The target is a thioesterase from Spirochaetota, possibly a single domain of it.

Target sequence: MEKRYKTRIYYRDTDMGGVVYYGRYLEFLEIGRTEYIRDAGMSVQDLYEKHGIISPVIEVNVRYLRPARYDDEITISVQPEKITNVKIFIKYELFNQKGDLLCVAHTVNGSIDRESFRPVRFPDEFLALWKQT

Starting nanobody, numbered sequentially along the chain: QVQLVESGGGLAQAGGSLRLSCAASGRTFLISLMAWFRQPPGKEREFVAAGYIIGPRTYYADSVKGRFTISRDNAKNTVYLQMNSLKPEDTAVYYCAAFLIRPTKSRQMILYWGQGTQVTVSS

The two are predicted to dock like this:
Amino acid sequence: MEKRYKTRIYYRDTDMGGVVYYGRYLEFLEIGRTEYIRDAGMSVQDLYEKHGIISPVIEVNVRYLRPARYDDEITISVQPEKITNVKIFIKYELFNQKGDLLCVAHTVNGSIDRESFRPVRFPDEFLALWKQT
Amino acid sequence: QVQLVESGGGLAQAGGSLRLSCAASGRTFLISLMAWFRQPPGKEREFVAAGYIIGPRTYYADSVKGRFTISRDNAKNTVYLQMNSLKPEDTAVYYCAAFLIRPTKSRQMILYWGQGTQVTVSS
């Protein structure tokens, strides 16, 4: 189920010409993903503290269509496409305040045990929450 | 191919401080997460702290929360571990680890380890 989140571009997000750094786009994805997981009923911190799970990005694809600039309000659209026992596949779209599509992106996030850093299954509680959405 | 080199280990007194560095080289743009682990004498390697390269999220083992801080300098491809209020129980070889993003068509997660730096805390 798609959800949308908003953030604003500040000067610190931009180069001298007022254009958002490409690396900052990855941080927008992280914001949207983190809030989506929290809204699903189990935060990233809960995964770590209660289940000993860290969920790193293992694949990323970003298509930049238009620049974001200082003082833009960015809408981050987050849509899970697939979940497996060990991976989450997520689509993102970023829009400015005018509704222009700035960026289309995809990430794959894994599941690793915090003690060994080896792949492990997401907790059943977490998987059940995602299947409801 | 990523190489990780730890430095900053040594001898400290209980209550003291040390700052460890982990310099990454090679294909560093693939790094997603960096972490510190430690191996105390006669024990298995244990997690200490981790941080994402993108975004502010960090994690700490309970035994070091409030005393240790992970930070990074992305321009230098370097991760730091600031260790304050050291205890004899913190004595260990400290290892840096990096979790990498694989290129398209890759299906395996890749974890690289440094060679380790010794930290010794005397009472």

All structures and outcomes described here are computed predictions, not laboratory measurements.

The first candidate carries L33V in CDR1 and is predicted to be strongly deleterious. In the starting design, Leu33 rests against the target's Phe117; with valine, the nanobody cannot be placed reliably. Valine is also hydrophobic, but it is shorter and branches nearer the backbone, so it may fail to reach the ring. The starting design remains the incumbent, the best design so far.

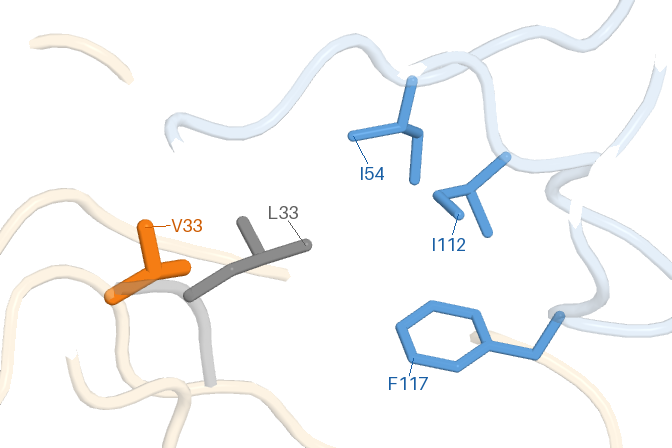
L33V, with the old side chain in gray, the new one in orange, and target residues Ile54, Ile112 and Phe117 in blue. Each close-up shows one of several predicted models, with close polar atoms joined by dashes; the discussion ignores those that don't recur across predictions.

Combining A35Y, R57K, F99Y and S106R is also predicted to be strongly deleterious. In the incumbent, Ala35 meets the target's Phe117, Arg57 its Val44, and Phe99 its Pro56, Ile58 and Ile112, while Ser106 grazes its Glu59. No dependable complex emerges for the candidate. A tyrosine in place of the small Ala35 could crowd Phe117, but the blame cannot be assigned to any one replacement.

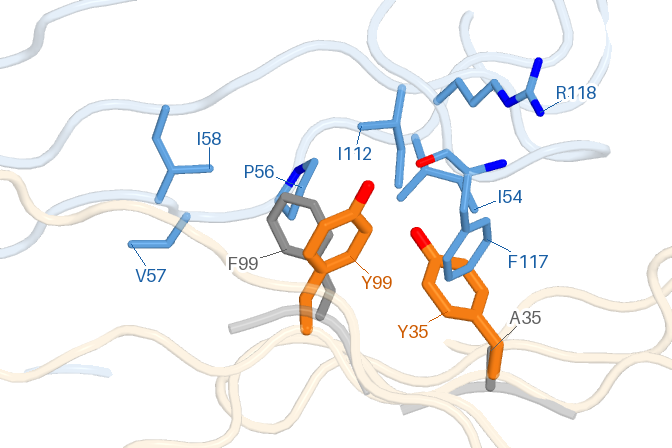
F99Y and A35Y overlaid on the incumbent's pose, near target Pro56, Ile58, Ile112 and Phe117.

For Y59M, F99Q, S106K and L111Y together, the prediction is severely deleterious, with no trustworthy binding arrangement. Besides altering the peripheral Ser106, the set removes Tyr59's ring from the target's Tyr48 and Ile54, puts a polar amide at Phe99's hydrophobic site, and enlarges Leu111 beside the target's Phe117. Any of these could disturb the fit.

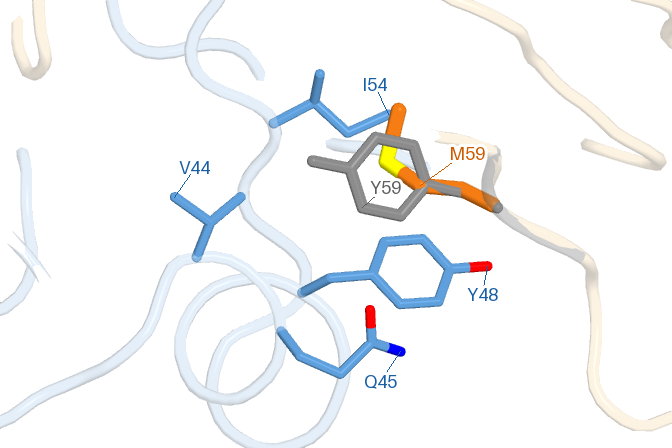
Y59M overlaid on the incumbent's pose, with target Val44, Gln45, Tyr48 and Ile54.

Y59F, in CDR2, is predicted to be neutral. Phenylalanine keeps tyrosine's contacts with the target's Tyr48 and Ile54 and adds Val44, while the binder's Arg107 comes against target Glu59. The hydroxyl therefore seems dispensable as long as the ring stays. The incumbent keeps Tyr59.

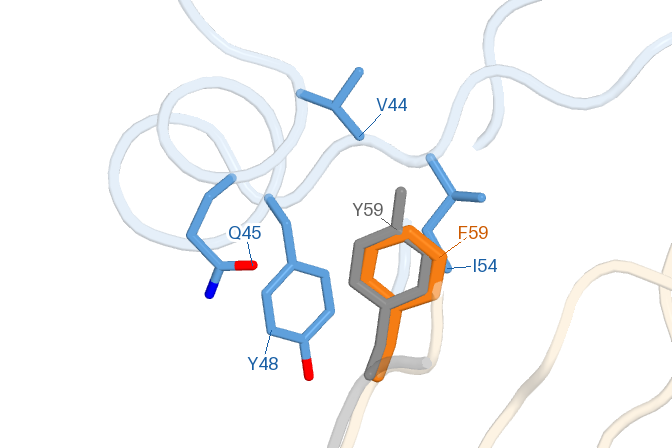
Y59F beside target Val44, Gln45, Tyr48 and Ile54.

The CDR2 replacement I53A is predicted to be beneficial. Neither isoleucine nor alanine has a lasting contact with the target here, although the binder's Met109 gains one with target Ile112. Trimming the side chain may help the loop settle, but the local contacts do not explain the gain. I53A is carried forward.

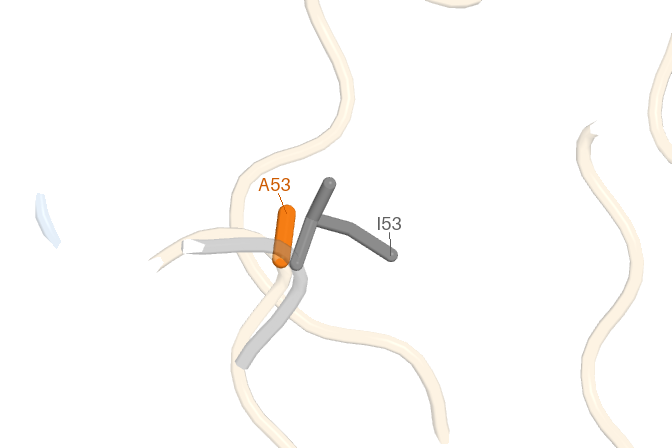
I53A, with no target residue near enough to be drawn.

On this new incumbent, Y59T is predicted to be strongly deleterious. Tyr59 lies against the target's Tyr48 and Ile54, whereas the threonine variant finds no reliable placement. Threonine offers a hydroxyl without a ring, the reverse of phenylalanine, so the comparison suggests that the broad aromatic surface is what matters.

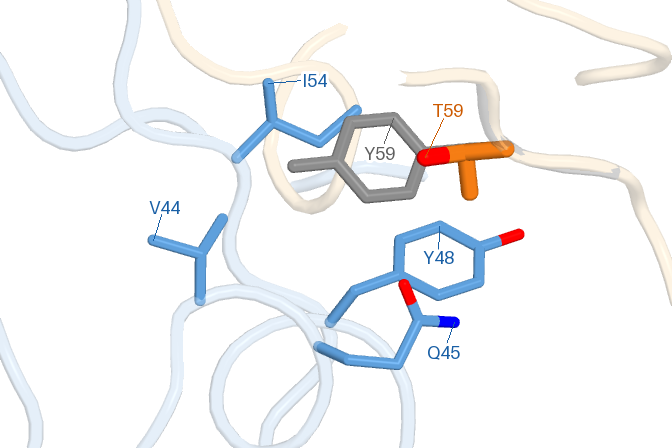
Y59T overlaid on the incumbent's pose, near target Val44, Gln45, Tyr48 and Ile54.

The prediction for M109Y, in CDR3, is beneficial. Methionine touches the target's Ile58, Gly110, Ile112 and Pro119, and tyrosine keeps all but Gly110. A salt bridge from binder Lys65 to target Glu49 also drops out. A rigid ring may suit this nonpolar patch better than a flexible chain does, even with less of the target contacted. Tyr109 joins Ala53 in the incumbent.

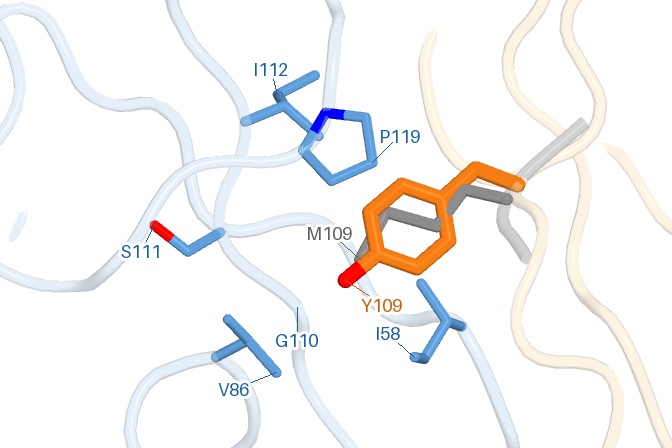
M109Y among target Ile58, Gly110, Ile112 and Pro119.

A candidate with R57S, F99L, R102G and R107D is predicted to be beneficial. Ser57 gives up arginine's hydrogen bond to target Gln45 and most of its contact with Val44, but removes a positive charge from beside the target's Arg38. Leu99 retains target Pro56 and Ile112 while losing Ile58. Gly102 preserves the main-chain hydrogen bond to target Ile58, which needs no side chain, and Asp107 brushes target Pro119 where arginine had no stable partner.

Elsewhere, the binder's Thr58 backbone and Tyr59 engage target Gln45, while its Asp62 comes close to the like-charged target Glu49. Relief of repulsion at Arg38 is a plausible contributor, but no replacement is tested alone. All four are carried forward.

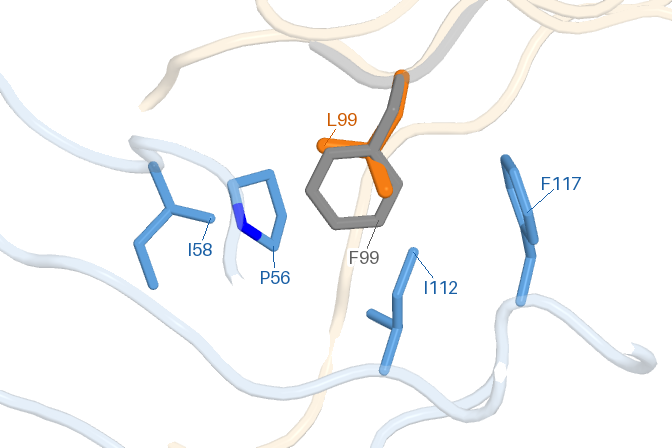
F99L with target Pro56, Ile58, Ile112 and Phe117.

G102N is predicted to be highly deleterious. The main-chain hydrogen bond to target Ile58 disappears, and neighboring Ile101 loses target Val57. New contacts from the binder's Pro56 and Ser57 to target Glu30 do not compensate. Since both arginine and glycine support the bond, size alone is an unlikely cause; asparagine may favor a different CDR3 backbone shape.

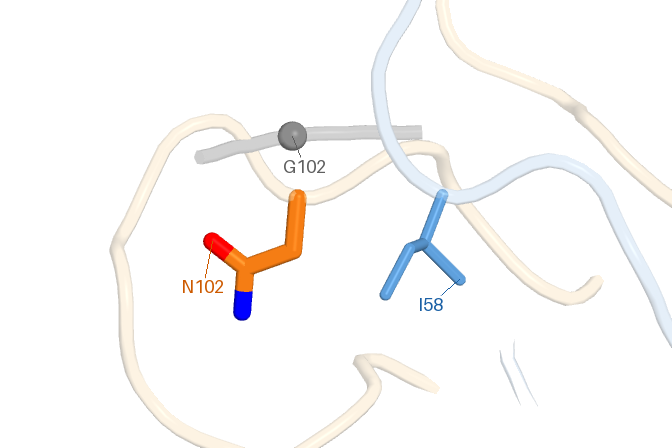
G102N beside target Ile58.

One position earlier, I101N gives a strongly deleterious prediction. Ile101 lies along the target's Val57, Ile58 and Val60, and with asparagine the complex becomes uncertain. An amide is costly to bury without hydrogen-bond partners, which probably makes it a poor match for these hydrophobic residues.

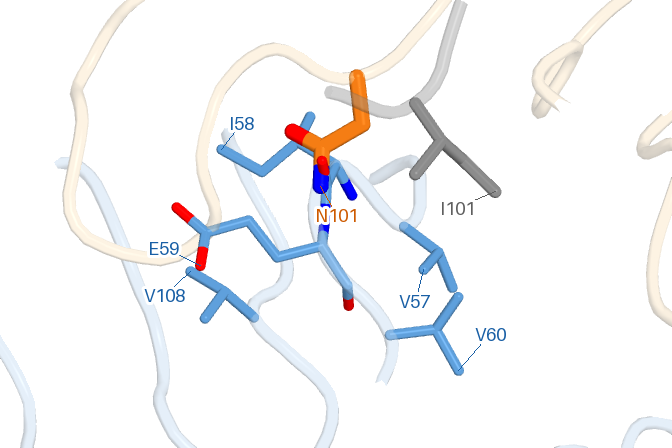
I101N overlaid on the incumbent's pose, near target Val57, Ile58, Glu59 and Val60.

The CDR2 set I54H, P56N, T58Y and Y59S is predicted to be severely deleterious. In the incumbent, binder Ile54 rests on the target's helical Leu26, Glu27 and Glu30, and binder Pro56 skims that same Glu30. Thr58 and Tyr59 both engage target Gln45. The candidate has no convincing placement. Losing the ring at 59 may be enough, as Y59T suggests, though the other replacements could contribute.

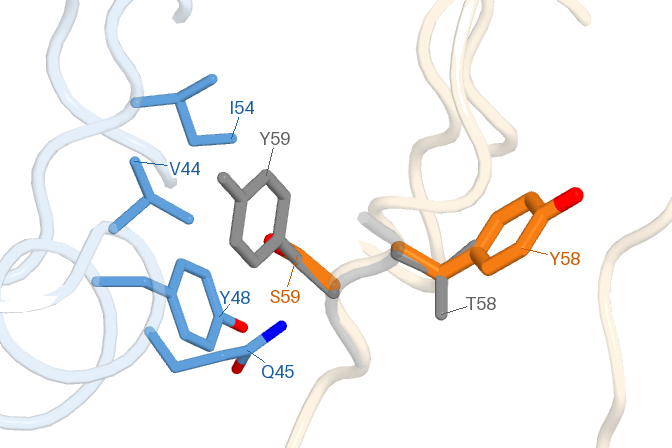
Y59S and T58Y overlaid on the incumbent's pose, with target Val44, Gln45, Tyr48 and Ile54.

In CDR3, I110F is predicted to be strongly deleterious. Neither side chain contacts the target consistently, so the effect appears indirect. Binder Thr104 gains hydrogen bonds to target Glu59 and Lys87, but Thr58 loses its bond to target Gln45 and Ile101 leaves target Val57. The larger residue may reshape the loop and shift the whole nanobody.

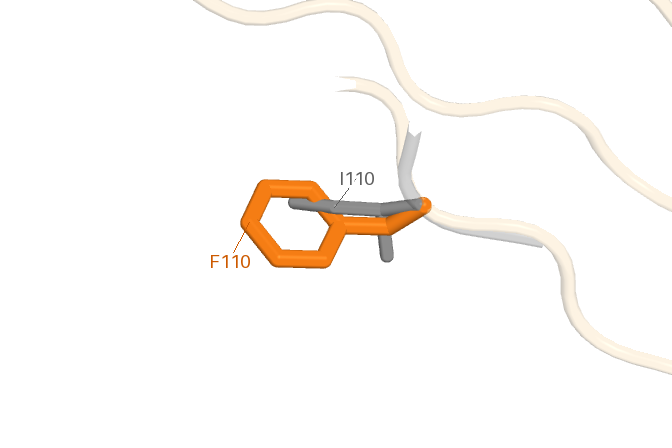
I110F, with the incumbent laid onto the candidate's pose and no target residue near enough to be drawn.

Y52S, in CDR2, is predicted to be deleterious. Tyr52 covers the target's Ile54, Ser55 and Pro56 and hydrogen-bonds to the Ser55 backbone. Serine bonds to target Glu30 instead, and nearby binder backbone forms new bonds to the same helix. Meanwhile, Tyr59 loses target Gln45 and Leu99 loses target Ile112. The new polar contacts apparently do not repay the lost packing.

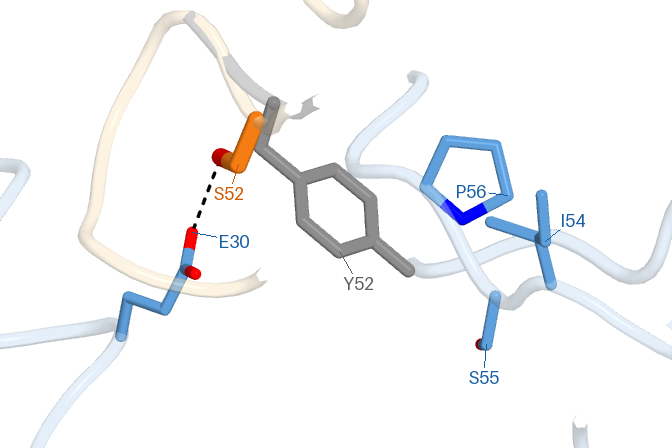
Y52S with target Glu30, Ile54, Ser55 and Pro56.

With L33M, the predicted effect is strongly deleterious. Leu33 now touches the target's Ile54 and Phe117; methionine keeps Ile54 but trades Phe117 for Pro56. CDR2 also rearranges: Ser57 bonds to target Glu30, Tyr52 leaves target Ile54, and Thr58 and Tyr59 leave target Gln45. Together with L33V, this suggests that the site needs leucine's shape as well as its hydrophobicity.

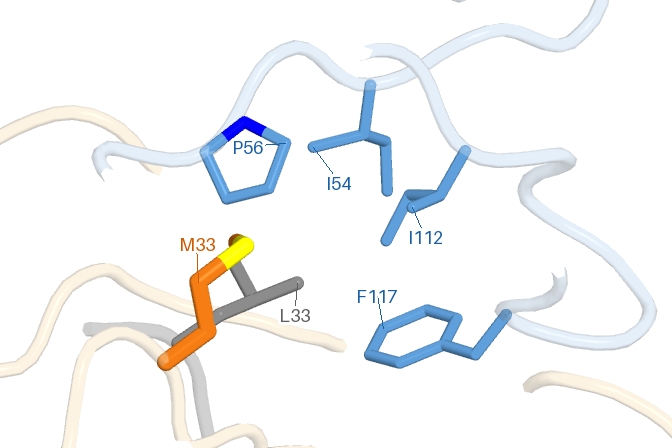
L33M among target Ile54, Pro56, Ile112 and Phe117.

Y59V is predicted to be highly deleterious. Valine keeps the target's Gln45 and Tyr48 and adds Val44, but no longer reaches its Ile54. Binder Phe47 picks up that residue and loses target Glu115, while the binder's Tyr52 and Ile54 also shed contacts. New hydrogen bonds from Ser57 to target Glu30 and Thr34 do not offset this. A small hydrophobic side chain seems unable to stand in for the ring.

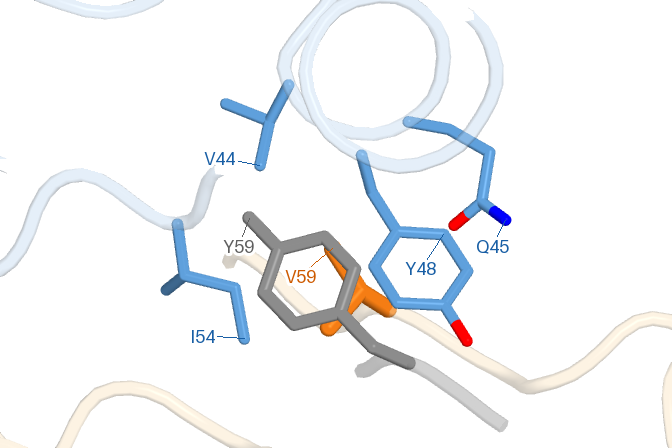
Y59V beside target Val44, Gln45, Tyr48 and Ile54.

The best design overall carries I53A, R57S, F99L, R102G, R107D and M109Y. It is predicted to be a large improvement on the start, and its interface is modeled with confidence.

Final sequence: QVQLVESGGGLAQAGGSLRLSCAASGRTFLISLMAWFRQPPGKEREFVAAGYAIGPSTYYADSVKGRFTISRDNAKNTVYLQMNSLKPEDTAVYYCAALLIGPTKSDQYILYWGQGTQVTVSS

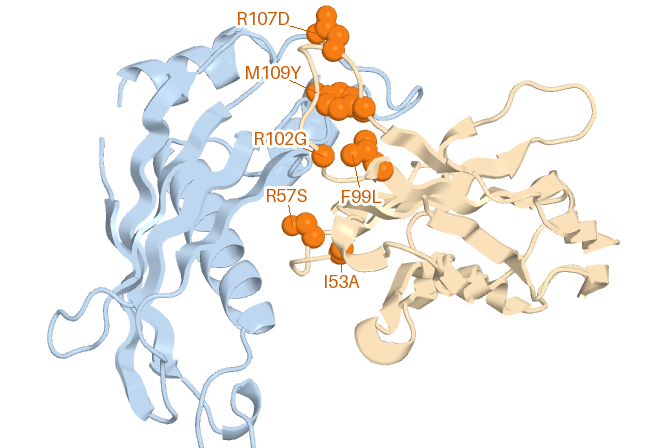
The final complex, with the target in pale blue, the binder in pale orange and the side chains that differ from the start as orange spheres.

The predictions favor a binder that fits closely over the target's hydrophobic surface. Around target Phe117, that means leucine at 33, supported by Ala35, Leu111 and the framework residues Phe37 and Phe47. In CDR2, they favor tyrosine at 52 against the target loop from Ile54 to Pro56, and an aromatic ring at 59 against the target's Tyr48 and Ile54. In CDR3, they favor nonpolar side chains at 99 and 101, and tyrosine over methionine at 109, around the target's Ile58 and Ile112.

Hydrogen bonds involving the backbone accompany this packing, linking binder Ser32, Tyr52, Thr58, Tyr60 and Gly102 to target Val57, Ser55, Gln45, Tyr48 and Ile58, respectively. Alanine is preferred to isoleucine at 53, while removal of the arginines at 57, 102 and 107 is supported only as a group with F99L. The predictions argue against losing the rings at 52 or 59, reshaping Leu33, placing asparagine at 101 or 102, or putting phenylalanine at 110, even when new hydrogen bonds appear elsewhere in exchange.